# Side-chain replacements in an antibody Fv designed against a glutaredoxin

The target is a glutaredoxin from an Acidobacteriota bacterium, possibly one domain of a longer protein. The site spans helices and loops, and it combines exposed hydrophobic side chains with acidic and basic ones.

Target sequence: MSSELKQQVEDLIVNNPVHVFMKGTPEWPQCGFSKATCDALRSIDVQFTATNVLEDLDDYRATLLDVAAWPTIPQVFIGGDFVGGCDIVLEMLRNGELEEKIGALTEE

Starting antibody Fv: VH: EVQLQESGPSLVKPSQTLSLTCSVTGDSITDDYWSWIRKFPGNKLEYMGYITDDGYSLYHPSLKSRISITRDTSKNQYYLQLNSVTTEDTATYYCARYTGDYWGQGTSVTVSS VL: DIVLTQSPATLSVTPGDSVSLSCRASQSVSTFLHWYQQKSHESPRLLIKYADQLESGIPSRFSGSGSGTDFTLSINSVETEDFGMYFCQQTISPIPTFGGGTKLEIK

Predicted structure:
Amino acid sequence: MSSELKQQVEDLIVNNPVHVFMKGTPEWPQCGFSKATCDALRSIDVQFTATNVLEDLDDYRATLLDVAAWPTIPQVFIGGDFVGGCDIVLEMLRNGELEEKIGALTEE
Amino acid sequence: EVQLQESGPSLVKPSQTLSLTCSVTGDSITDDYWSWIRKFPGNKLEYMGYITDDGYSLYHPSLKSRISITRDTSKNQYYLQLNSVTTEDTATYYCARYTGDYWGQGTSVTVSS
Amino acid sequence: DIVLTQSPATLSVTPGDSVSLSCRASQSVSTFLHWYQQKSHESPRLLIKYADQLESGIPSRFSGSGSGTDFTLSINSVETEDFGMYFCQQTISPIPTFGGGTKLEIK
């Protein structure tokens, strides 16, 4: 795991209100889990930024495991907080917690 | 319809390696996460680990030193290898889809000299 | 590790009784708590996902409730085919874990 990559990942998390590490891009997702995660965010009109981890998958996975203690892709960060992967985000959409977490960003 | 079936030996000697195969039909193993779970005598379940859609394996910390979960996508199979078994590893072993909606029938493994 | 404590360990009932099985988590699992049934010589069967969602094909006498640390599986009017083991499972951590189980047996 590169200390340079870890810093880049941490900067992406801190500097972007909603950030998704995914396989592919939001326009061209490369797996069903990444697609479903993007679809969930879009369904509540959330603006988000994304990192395509496929070019350096092993390095990104090791770095994200160190940063968030979560081994799978995609990973969603909201307000600097790790939220979860696809299954967690989809359940948070269903139970209303996703909208609450997003709404908390506009609170001051 | 998704179906899973375990195969492998029913008897393994202590200190040997337990090797099991899960054969999956009705779904590609590259489209989901796939688990190994075991049930001990006394009706206790242990989640052993899983392999992701892109082939990354994660293991229960208590097993991490001696477990391996791998796959062969061309055969649509994934595998459990448990090294250095003891009688404490006697259990029924299940393969299952990570979401818990499909399970194999289970295979009974006895570790005995 | 998140520890799931199920109680009681054994519950003896007569068919037709209504029962509740408890699962308590050592820390919050939000709604990421699932319930399984396992009868003798059968594989586990998913009953309830995400605390309260009934799995397709499961009889409506089964229901789930709870969030955070305290969860309940309810069986309204137990049928003879319902006897067996019941397990809760959390999936909020990277490695899921199971509770110790509750045995539902005929009185």

Residues are numbered sequentially along each chain, not by an antibody scheme. In the starting complex, the heavy chain faces target Lys23, Phe33, Arg61, Pro71 and Thr72. The light chain meets target Trp70 and Pro71 and a helical surface formed by target Ile88, Glu91, Arg94, Asn95 and Glu97.

All structures are predicted, and every effect described comes from a computed assessment of the interface, not from measurement. Each trial modifies the best design so far, called the reference, and is compared with it.

Trial 1. Heavy-chain L58V shortens a CDR-H2 leucine that rests against target Pro71. The predicted effect is positive, and the variant becomes the reference. Val58 keeps the proline contact. A compact, branched side chain may fit this loop better, although the contacts alone do not explain the gain.

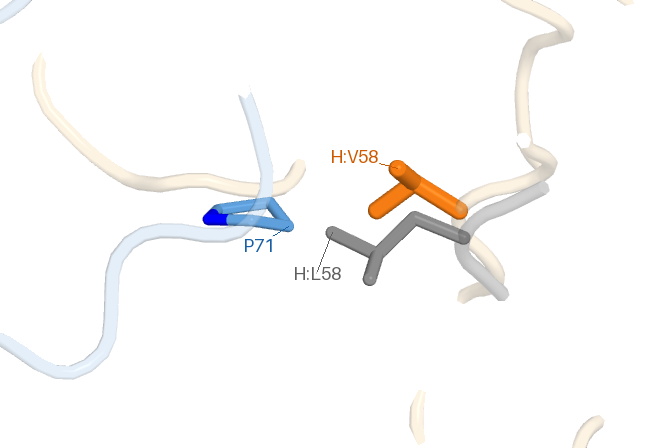
Heavy-chain L58V beside target Pro71, with the old side chain in gray, the new one in orange and the target in blue. Each close-up shows one of several predicted models, with close polar atoms joined by dashes; the description keeps to bonds found in a majority of the models.

Trial 2. Heavy-chain Y56F is combined with light-chain Q53Y. The CDR-H2 tyrosine lies against target Arg61 and Pro71, while the CDR-L2 glutamine hydrogen-bonds to target Glu91 and leans on target Arg94. Computed binding goes down, and the reference stands. Phe56 keeps the tyrosine's partners, whereas Tyr53 has no lasting contact with the target. This points toward the light-chain replacement, but the trial does not separate the two.

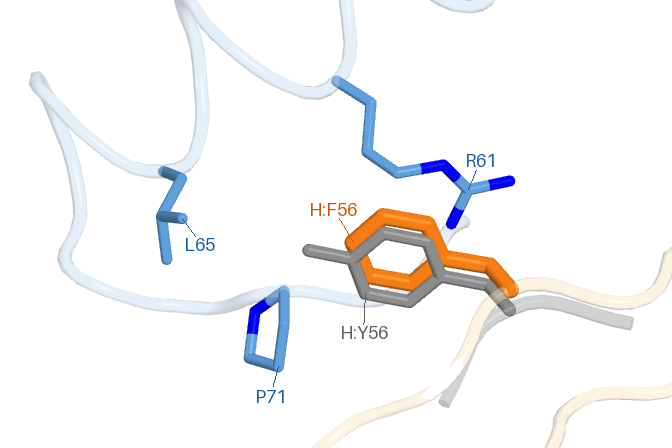
Heavy-chain Y56F with target Arg61, Leu65 and Pro71.

Trial 3. Heavy-chain D53V replaces a CDR-H2 aspartate that forms a salt bridge with target Lys23 and touches target Phe33. The predicted effect is strongly negative, and the replacement is dropped. The variant cannot be placed reliably on the target, so its contacts are unknown. A likely cause is that valine leaves the lysine without one of its acidic partners.

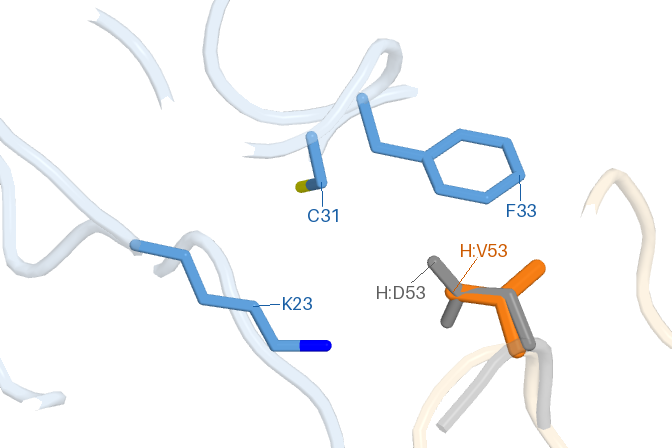
Heavy-chain D53V, overlaid on the reference pose, with target Lys23, Cys31 and Phe33.

Trial 4. Heavy-chain T52V exchanges a hydroxyl for a methyl group at a CDR-H2 position that grazes target Thr72. Computed binding is essentially unchanged, so the reference is retained. Val52 is just as peripheral, and heavy-chain Tyr56 loses its contact with target Pro71. Neither that contact nor the threonine hydroxyl appears to contribute much.

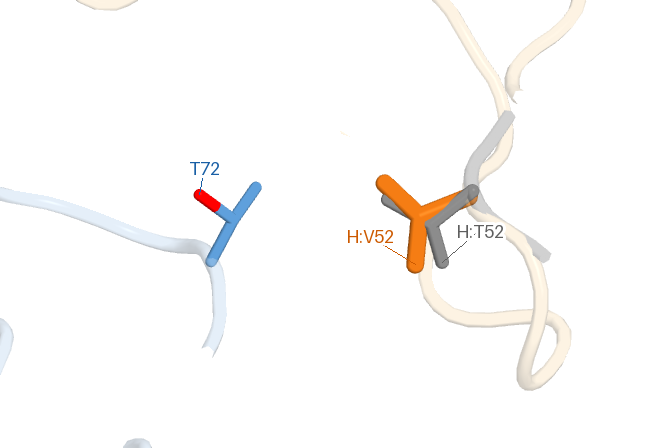
Heavy-chain T52V next to target Thr72.

Trial 5. Heavy-chain T52V is now paired with light-chain V29I. The threonine only brushes target Thr72, and the CDR-L1 valine has no persistent target partner. Computed binding goes up, and both replacements are carried forward. Val52 stays marginal, Ile29 does not engage the target, and heavy-chain Tyr56 again parts from target Pro71. Since T52V alone is neutral, the gain seems to require V29I, by itself or in combination. The larger side chain may support CDR-L1 from within, but no new contact accounts for the result.

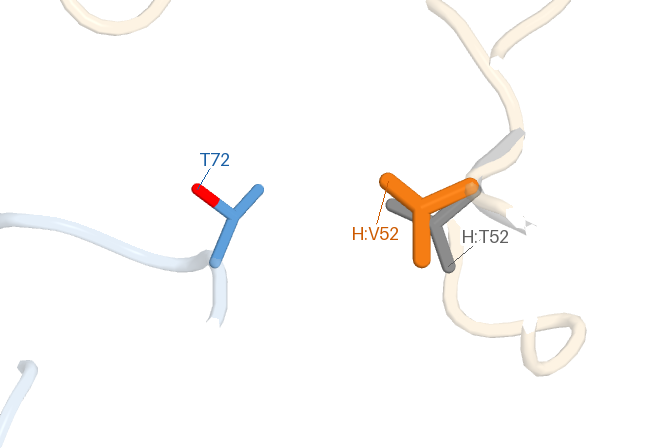
Heavy-chain T52V in the paired variant, with target Thr72.

Trial 6. Heavy-chain Y98F removes the hydroxyl from a CDR-H3 tyrosine in slight contact with target Asp87. The predicted effect is neutral, and the tyrosine stays. Phe98 makes the same glancing contact, which suggests that the hydroxyl does little in this arrangement.

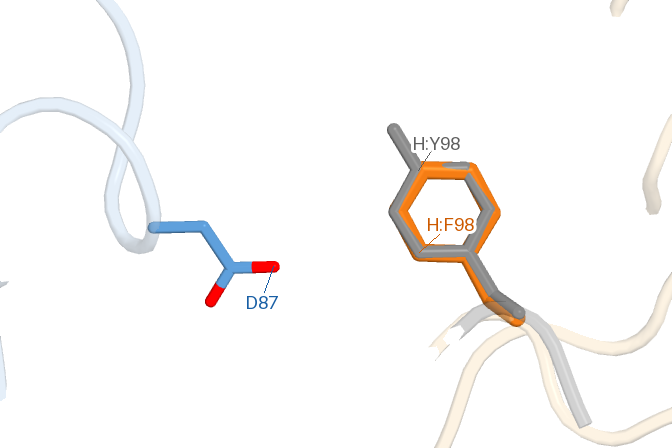
Heavy-chain Y98F near target Asp87.

Trial 7. Heavy-chain D31N neutralizes a CDR-H1 aspartate that just reaches target Phe33. Computed binding holds steady, and the reference is kept. Asn31 is equally marginal. With no salt bridge to the target at stake, the charge is probably dispensable.

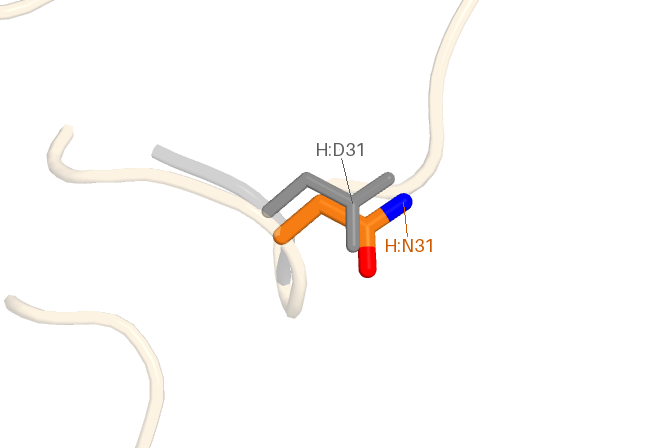
Heavy-chain D31N, with no target residue near enough to be drawn.

Trial 8. Light-chain T31S and Y50K are made together. Thr31 in CDR-L1 hydrogen-bonds to target Glu91 and Asn95, and Tyr50 in CDR-L2 lies against the same glutamate. Computed binding goes down sharply, and neither is kept. Ser31 holds only the bond to Glu91, and Lys50 merely skims target Asp87 and Glu91. Light-chain Phe32 gains contact with Asp87, but light-chain Ser30 loses its hydrogen bond to target Glu97, and light-chain Asp52 its salt bridge to target Arg94. The pair appears to disturb the wider polar network, with each replacement's share unresolved.

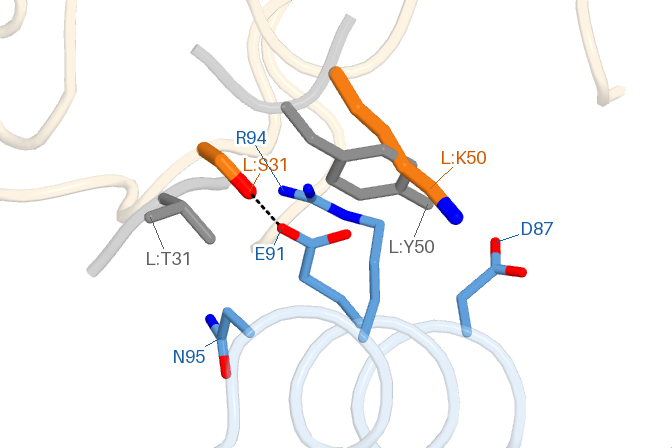
Light-chain Y50K and T31S with target Asp87, Glu91, Arg94 and Asn95.

Trial 9. Light-chain Y50R changes only the tyrosine that rests on target Glu91. The predicted effect is large and negative, leaving the reference in place. Arg50 keeps that contact and adds a salt bridge to the glutamate, but it also brings positive charge close to target Arg94. Repulsion and the loss of the aromatic ring plausibly outweigh the new ion pair.

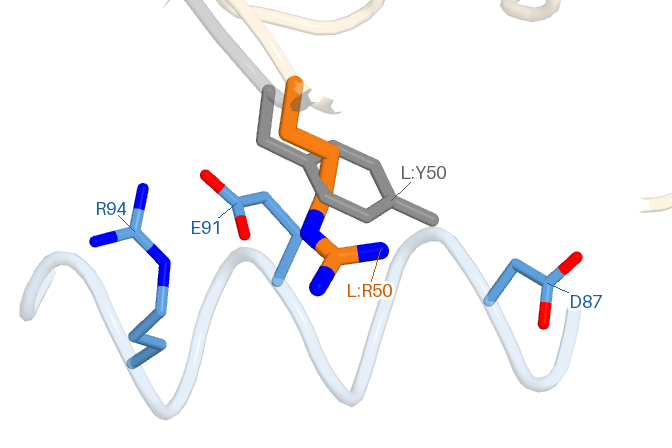
Light-chain Y50R with target Asp87, Glu91 and Arg94.

Trial 10. Light-chain F32M replaces a CDR-L1 ring that sits against target Ile88 and Glu91. Computed binding goes up, making this variant the reference. Met32 retains those partners and also reaches target Asp87, while light-chain Thr31 now settles against Glu91. The flexible methionine probably follows the helical surface more closely than a rigid ring can.

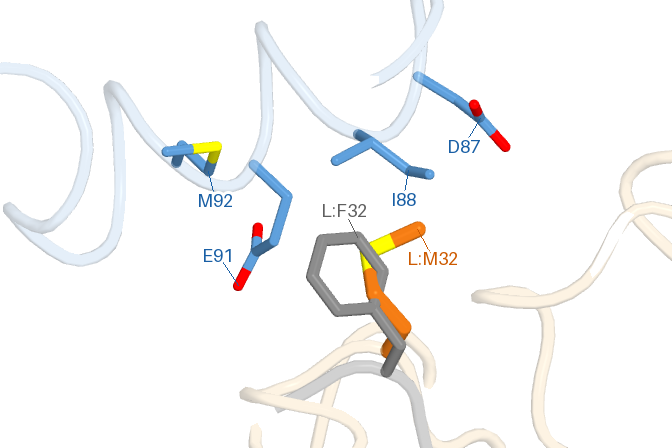
Light-chain F32M with target Asp87, Ile88, Glu91 and Met92.

Trial 11. Heavy-chain D53E lengthens the acid that pairs with target Lys23 and contacts target Phe33. There is no appreciable change in computed binding, and the aspartate is retained. Glu53 preserves both interactions. Together with the valine result, this suggests that the position needs a negative charge but tolerates some difference in reach.

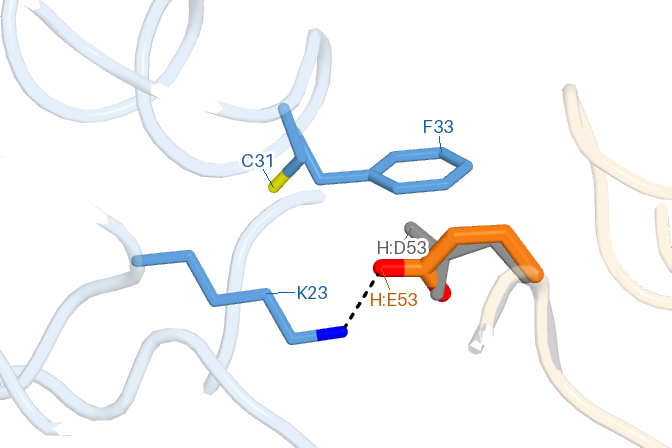
Heavy-chain D53E with target Lys23, Cys31 and Phe33.

Trial 12. Heavy-chain D32S and Y50M alter residues on the fringe of the interface. Asp32 in CDR-H1 grazes target Phe33, and Tyr50 in CDR-H2 grazes target Pro71 and Thr72. The predicted effect is negligible, and neither is adopted. Ser32 still brushes Phe33, and Met50 only Thr72. Heavy-chain Tyr98 now lies against target Phe33 and Asp87 and hydrogen-bonds to the latter, while light-chain Met32 loses contact with that aspartate. These shifts may offset one another.

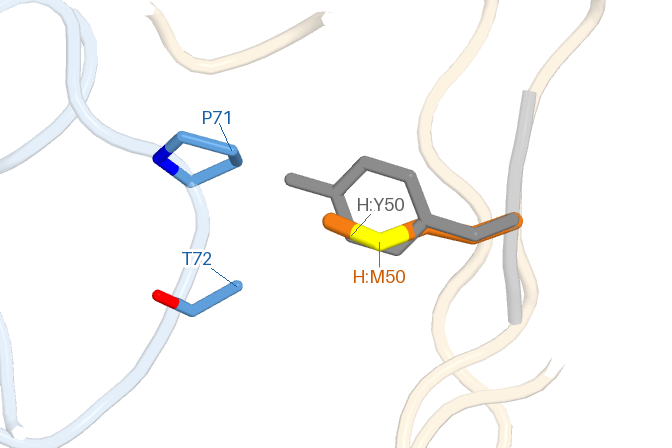
Heavy-chain Y50M with target Pro71 and Thr72.

Trial 13. Heavy-chain Y56Q puts a flexible amide in place of the ring lying against target Arg61. Computed binding goes down steeply, so the tyrosine remains. Gln56 still touches the arginine, and the difference may lie in the quality of that contact. An aromatic face can offer arginine broad packing and a cation–π attraction that glutamine cannot match.

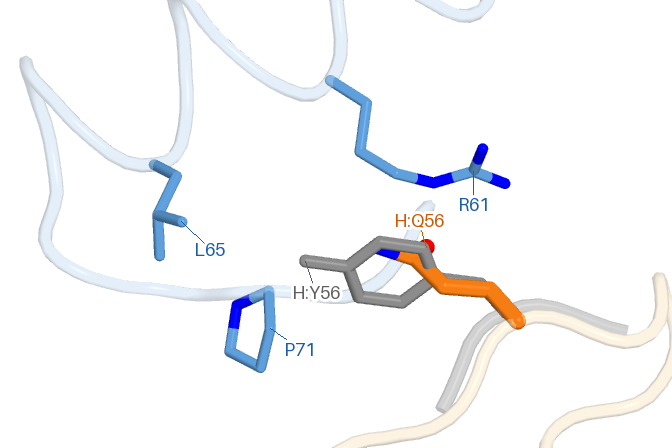
Heavy-chain Y56Q with target Arg61, Leu65 and Pro71.

Trial 14. Heavy-chain Y33L replaces a CDR-H1 tyrosine that contacts target Phe33 and Thr72. Computed binding stays about level, and the reference is unchanged. Leu33 keeps the phenylalanine contact and gives up the threonine. Hydrophobic cover of the target's ring therefore seems sufficient here.

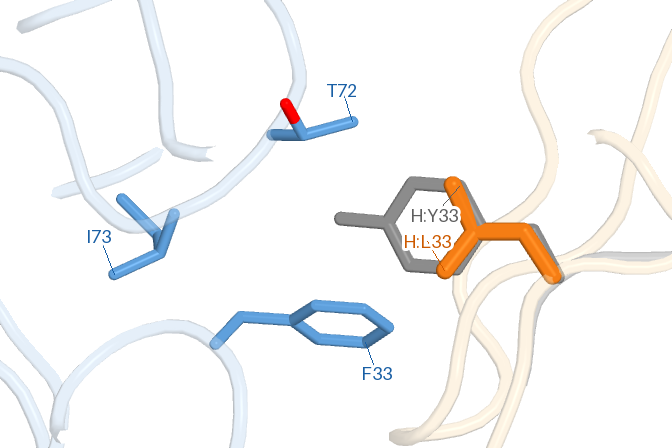
Heavy-chain Y33L with target Phe33, Thr72 and Ile73.

Trial 15. Light-chain D52N is combined with light-chain I92L. Asp52 in CDR-L2 forms a salt bridge with target Arg94, and Ile92 in CDR-L3 lightly touches target Trp70 and Ile88. The pair has little predicted effect and is not carried forward. Asn52 hydrogen-bonds to the arginine, and Leu92 sits more firmly on Ile88. Either both replacements are nearly neutral, or better packing compensates for the lost charge.

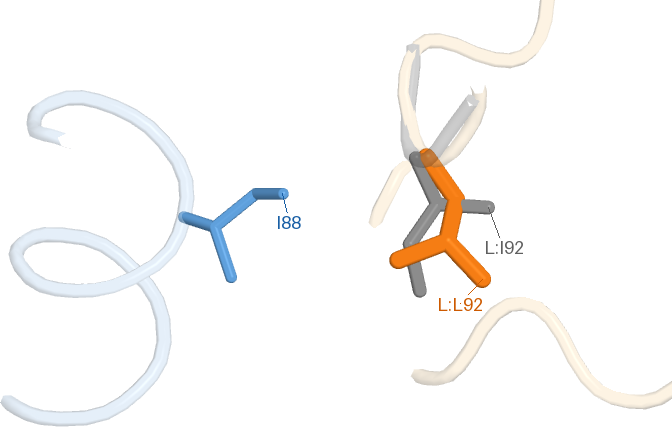
Light-chain I92L beside target Ile88.

Trial 16. Light-chain Y50E accompanies light-chain T91I. Tyr50 rests on target Glu91 and has a backbone hydrogen bond with target Arg94, while Thr91 in CDR-L3 skims target Asp87 and Ile88. The predicted effect is negative, and both are discarded. Glu50 keeps the tyrosine's contacts but places its acid near Glu91. Ile91 grazes only Ile88, and light-chain Met32 loses target Asp87. Charge repulsion and loss of the ring are plausible causes, although T91I may contribute.

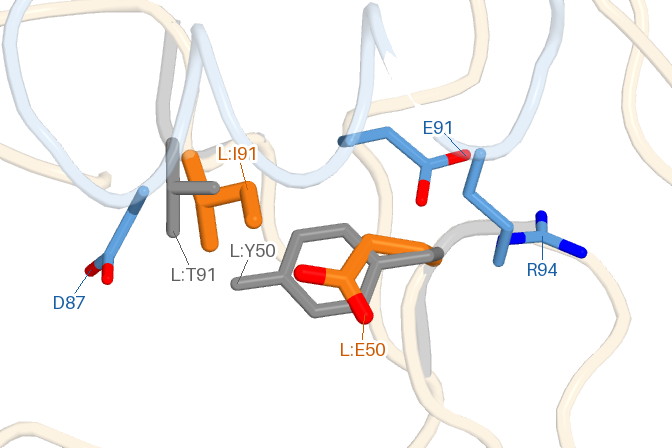
Light-chain Y50E and T91I with target Asp87, Glu91 and Arg94.

Trial 17. Heavy-chain Y33F removes the hydroxyl from the tyrosine lying against target Phe33 and Thr72. Computed binding hardly moves, and the reference stands. The new ring keeps the same partners. As with leucine, this suggests that nonpolar surface is what the position supplies.

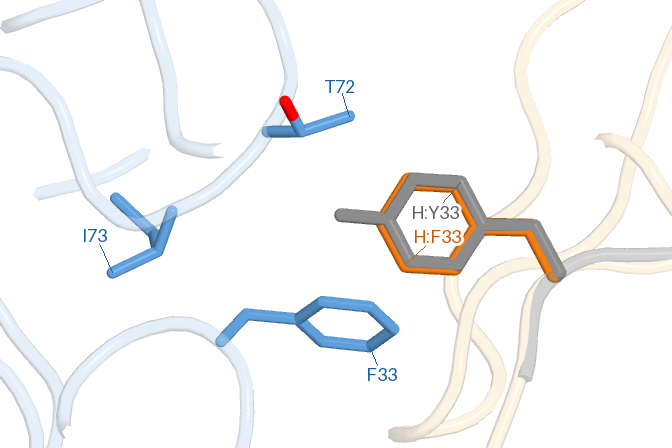
Heavy-chain Y33F with target Phe33, Thr72 and Ile73.

Trial 18. Heavy-chain D54E is paired with light-chain S30N. Asp54 in CDR-H2 lies against target Lys23 and forms salt bridges with it and target Arg61. Ser30 in CDR-L1 hydrogen-bonds to target Asn95 and Glu97. The predicted effect is strongly negative, and the pair is rejected. Glu54 keeps the salt bridges but loses the close packing on the lysine, while Asn30 loses the hydrogen bonds and only brushes Glu97. Added length may spoil the fit at either position, and neither can be singled out.

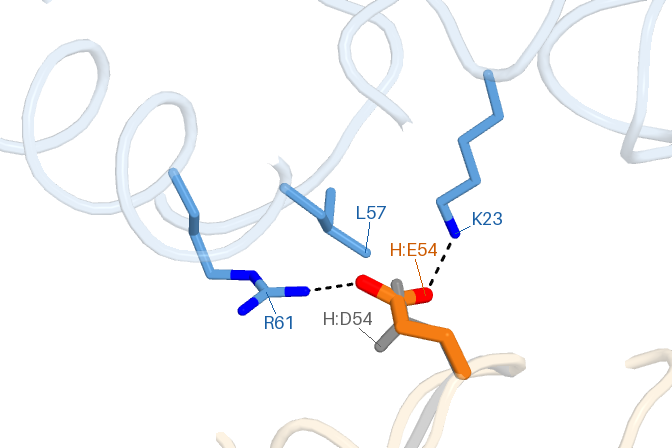
Heavy-chain D54E with target Lys23, Leu57 and Arg61.

The best design overall is the reference established in trial 10, which carries heavy-chain T52V and L58V and light-chain V29I and F32M. Its computed binding is far better than that of the starting design, and its interface is predicted with confidence.

Final sequence: VH: EVQLQESGPSLVKPSQTLSLTCSVTGDSITDDYWSWIRKFPGNKLEYMGYIVDDGYSVYHPSLKSRISITRDTSKNQYYLQLNSVTTEDTATYYCARYTGDYWGQGTSVTVSS VL: DIVLTQSPATLSVTPGDSVSLSCRASQSISTMLHWYQQKSHESPRLLIKYADQLESGIPSRFSGSGSGTDFTLSINSVETEDFGMYFCQQTISPIPTFGGGTKLEIK

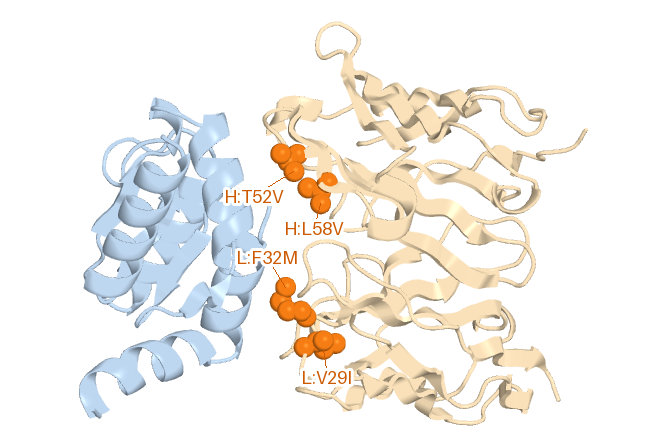
The final complex, with the target in pale blue, the binder in pale orange and the side chains that differ from the start as orange spheres.

On the heavy chain, the predictions favor acids at positions 53 and 54, facing the basic patch of target Lys23 and Arg61. Position 53 accepts aspartate or glutamate, whereas aspartate is the safer choice at 54. They also favor tyrosine at 56 against target Arg61, valine at 58 against target Pro71, and a hydrophobic side chain at 33 against target Phe33, where tyrosine, phenylalanine and leucine serve about equally.

On the light chain, they favor methionine at 32 across target Asp87, Ile88 and Glu91, and tyrosine at 50 against that glutamate. Isoleucine at 29 is favored too, at least alongside heavy-chain Val52. Light-chain Ser30, Thr31, Asp52 and Gln53 complete the polar surface facing target Glu91, Arg94, Asn95 and Glu97, although the evidence on them comes only from paired replacements.

The predictions argue against trading the heavy-chain Asp53 charge for a hydrophobic group or the heavy-chain Tyr56 ring for an amide. They also disfavor a charge of either sign at light-chain position 50, most clearly arginine. There the target presents an acid and a base close together, and a neutral aromatic side chain is the best predicted match among those tried.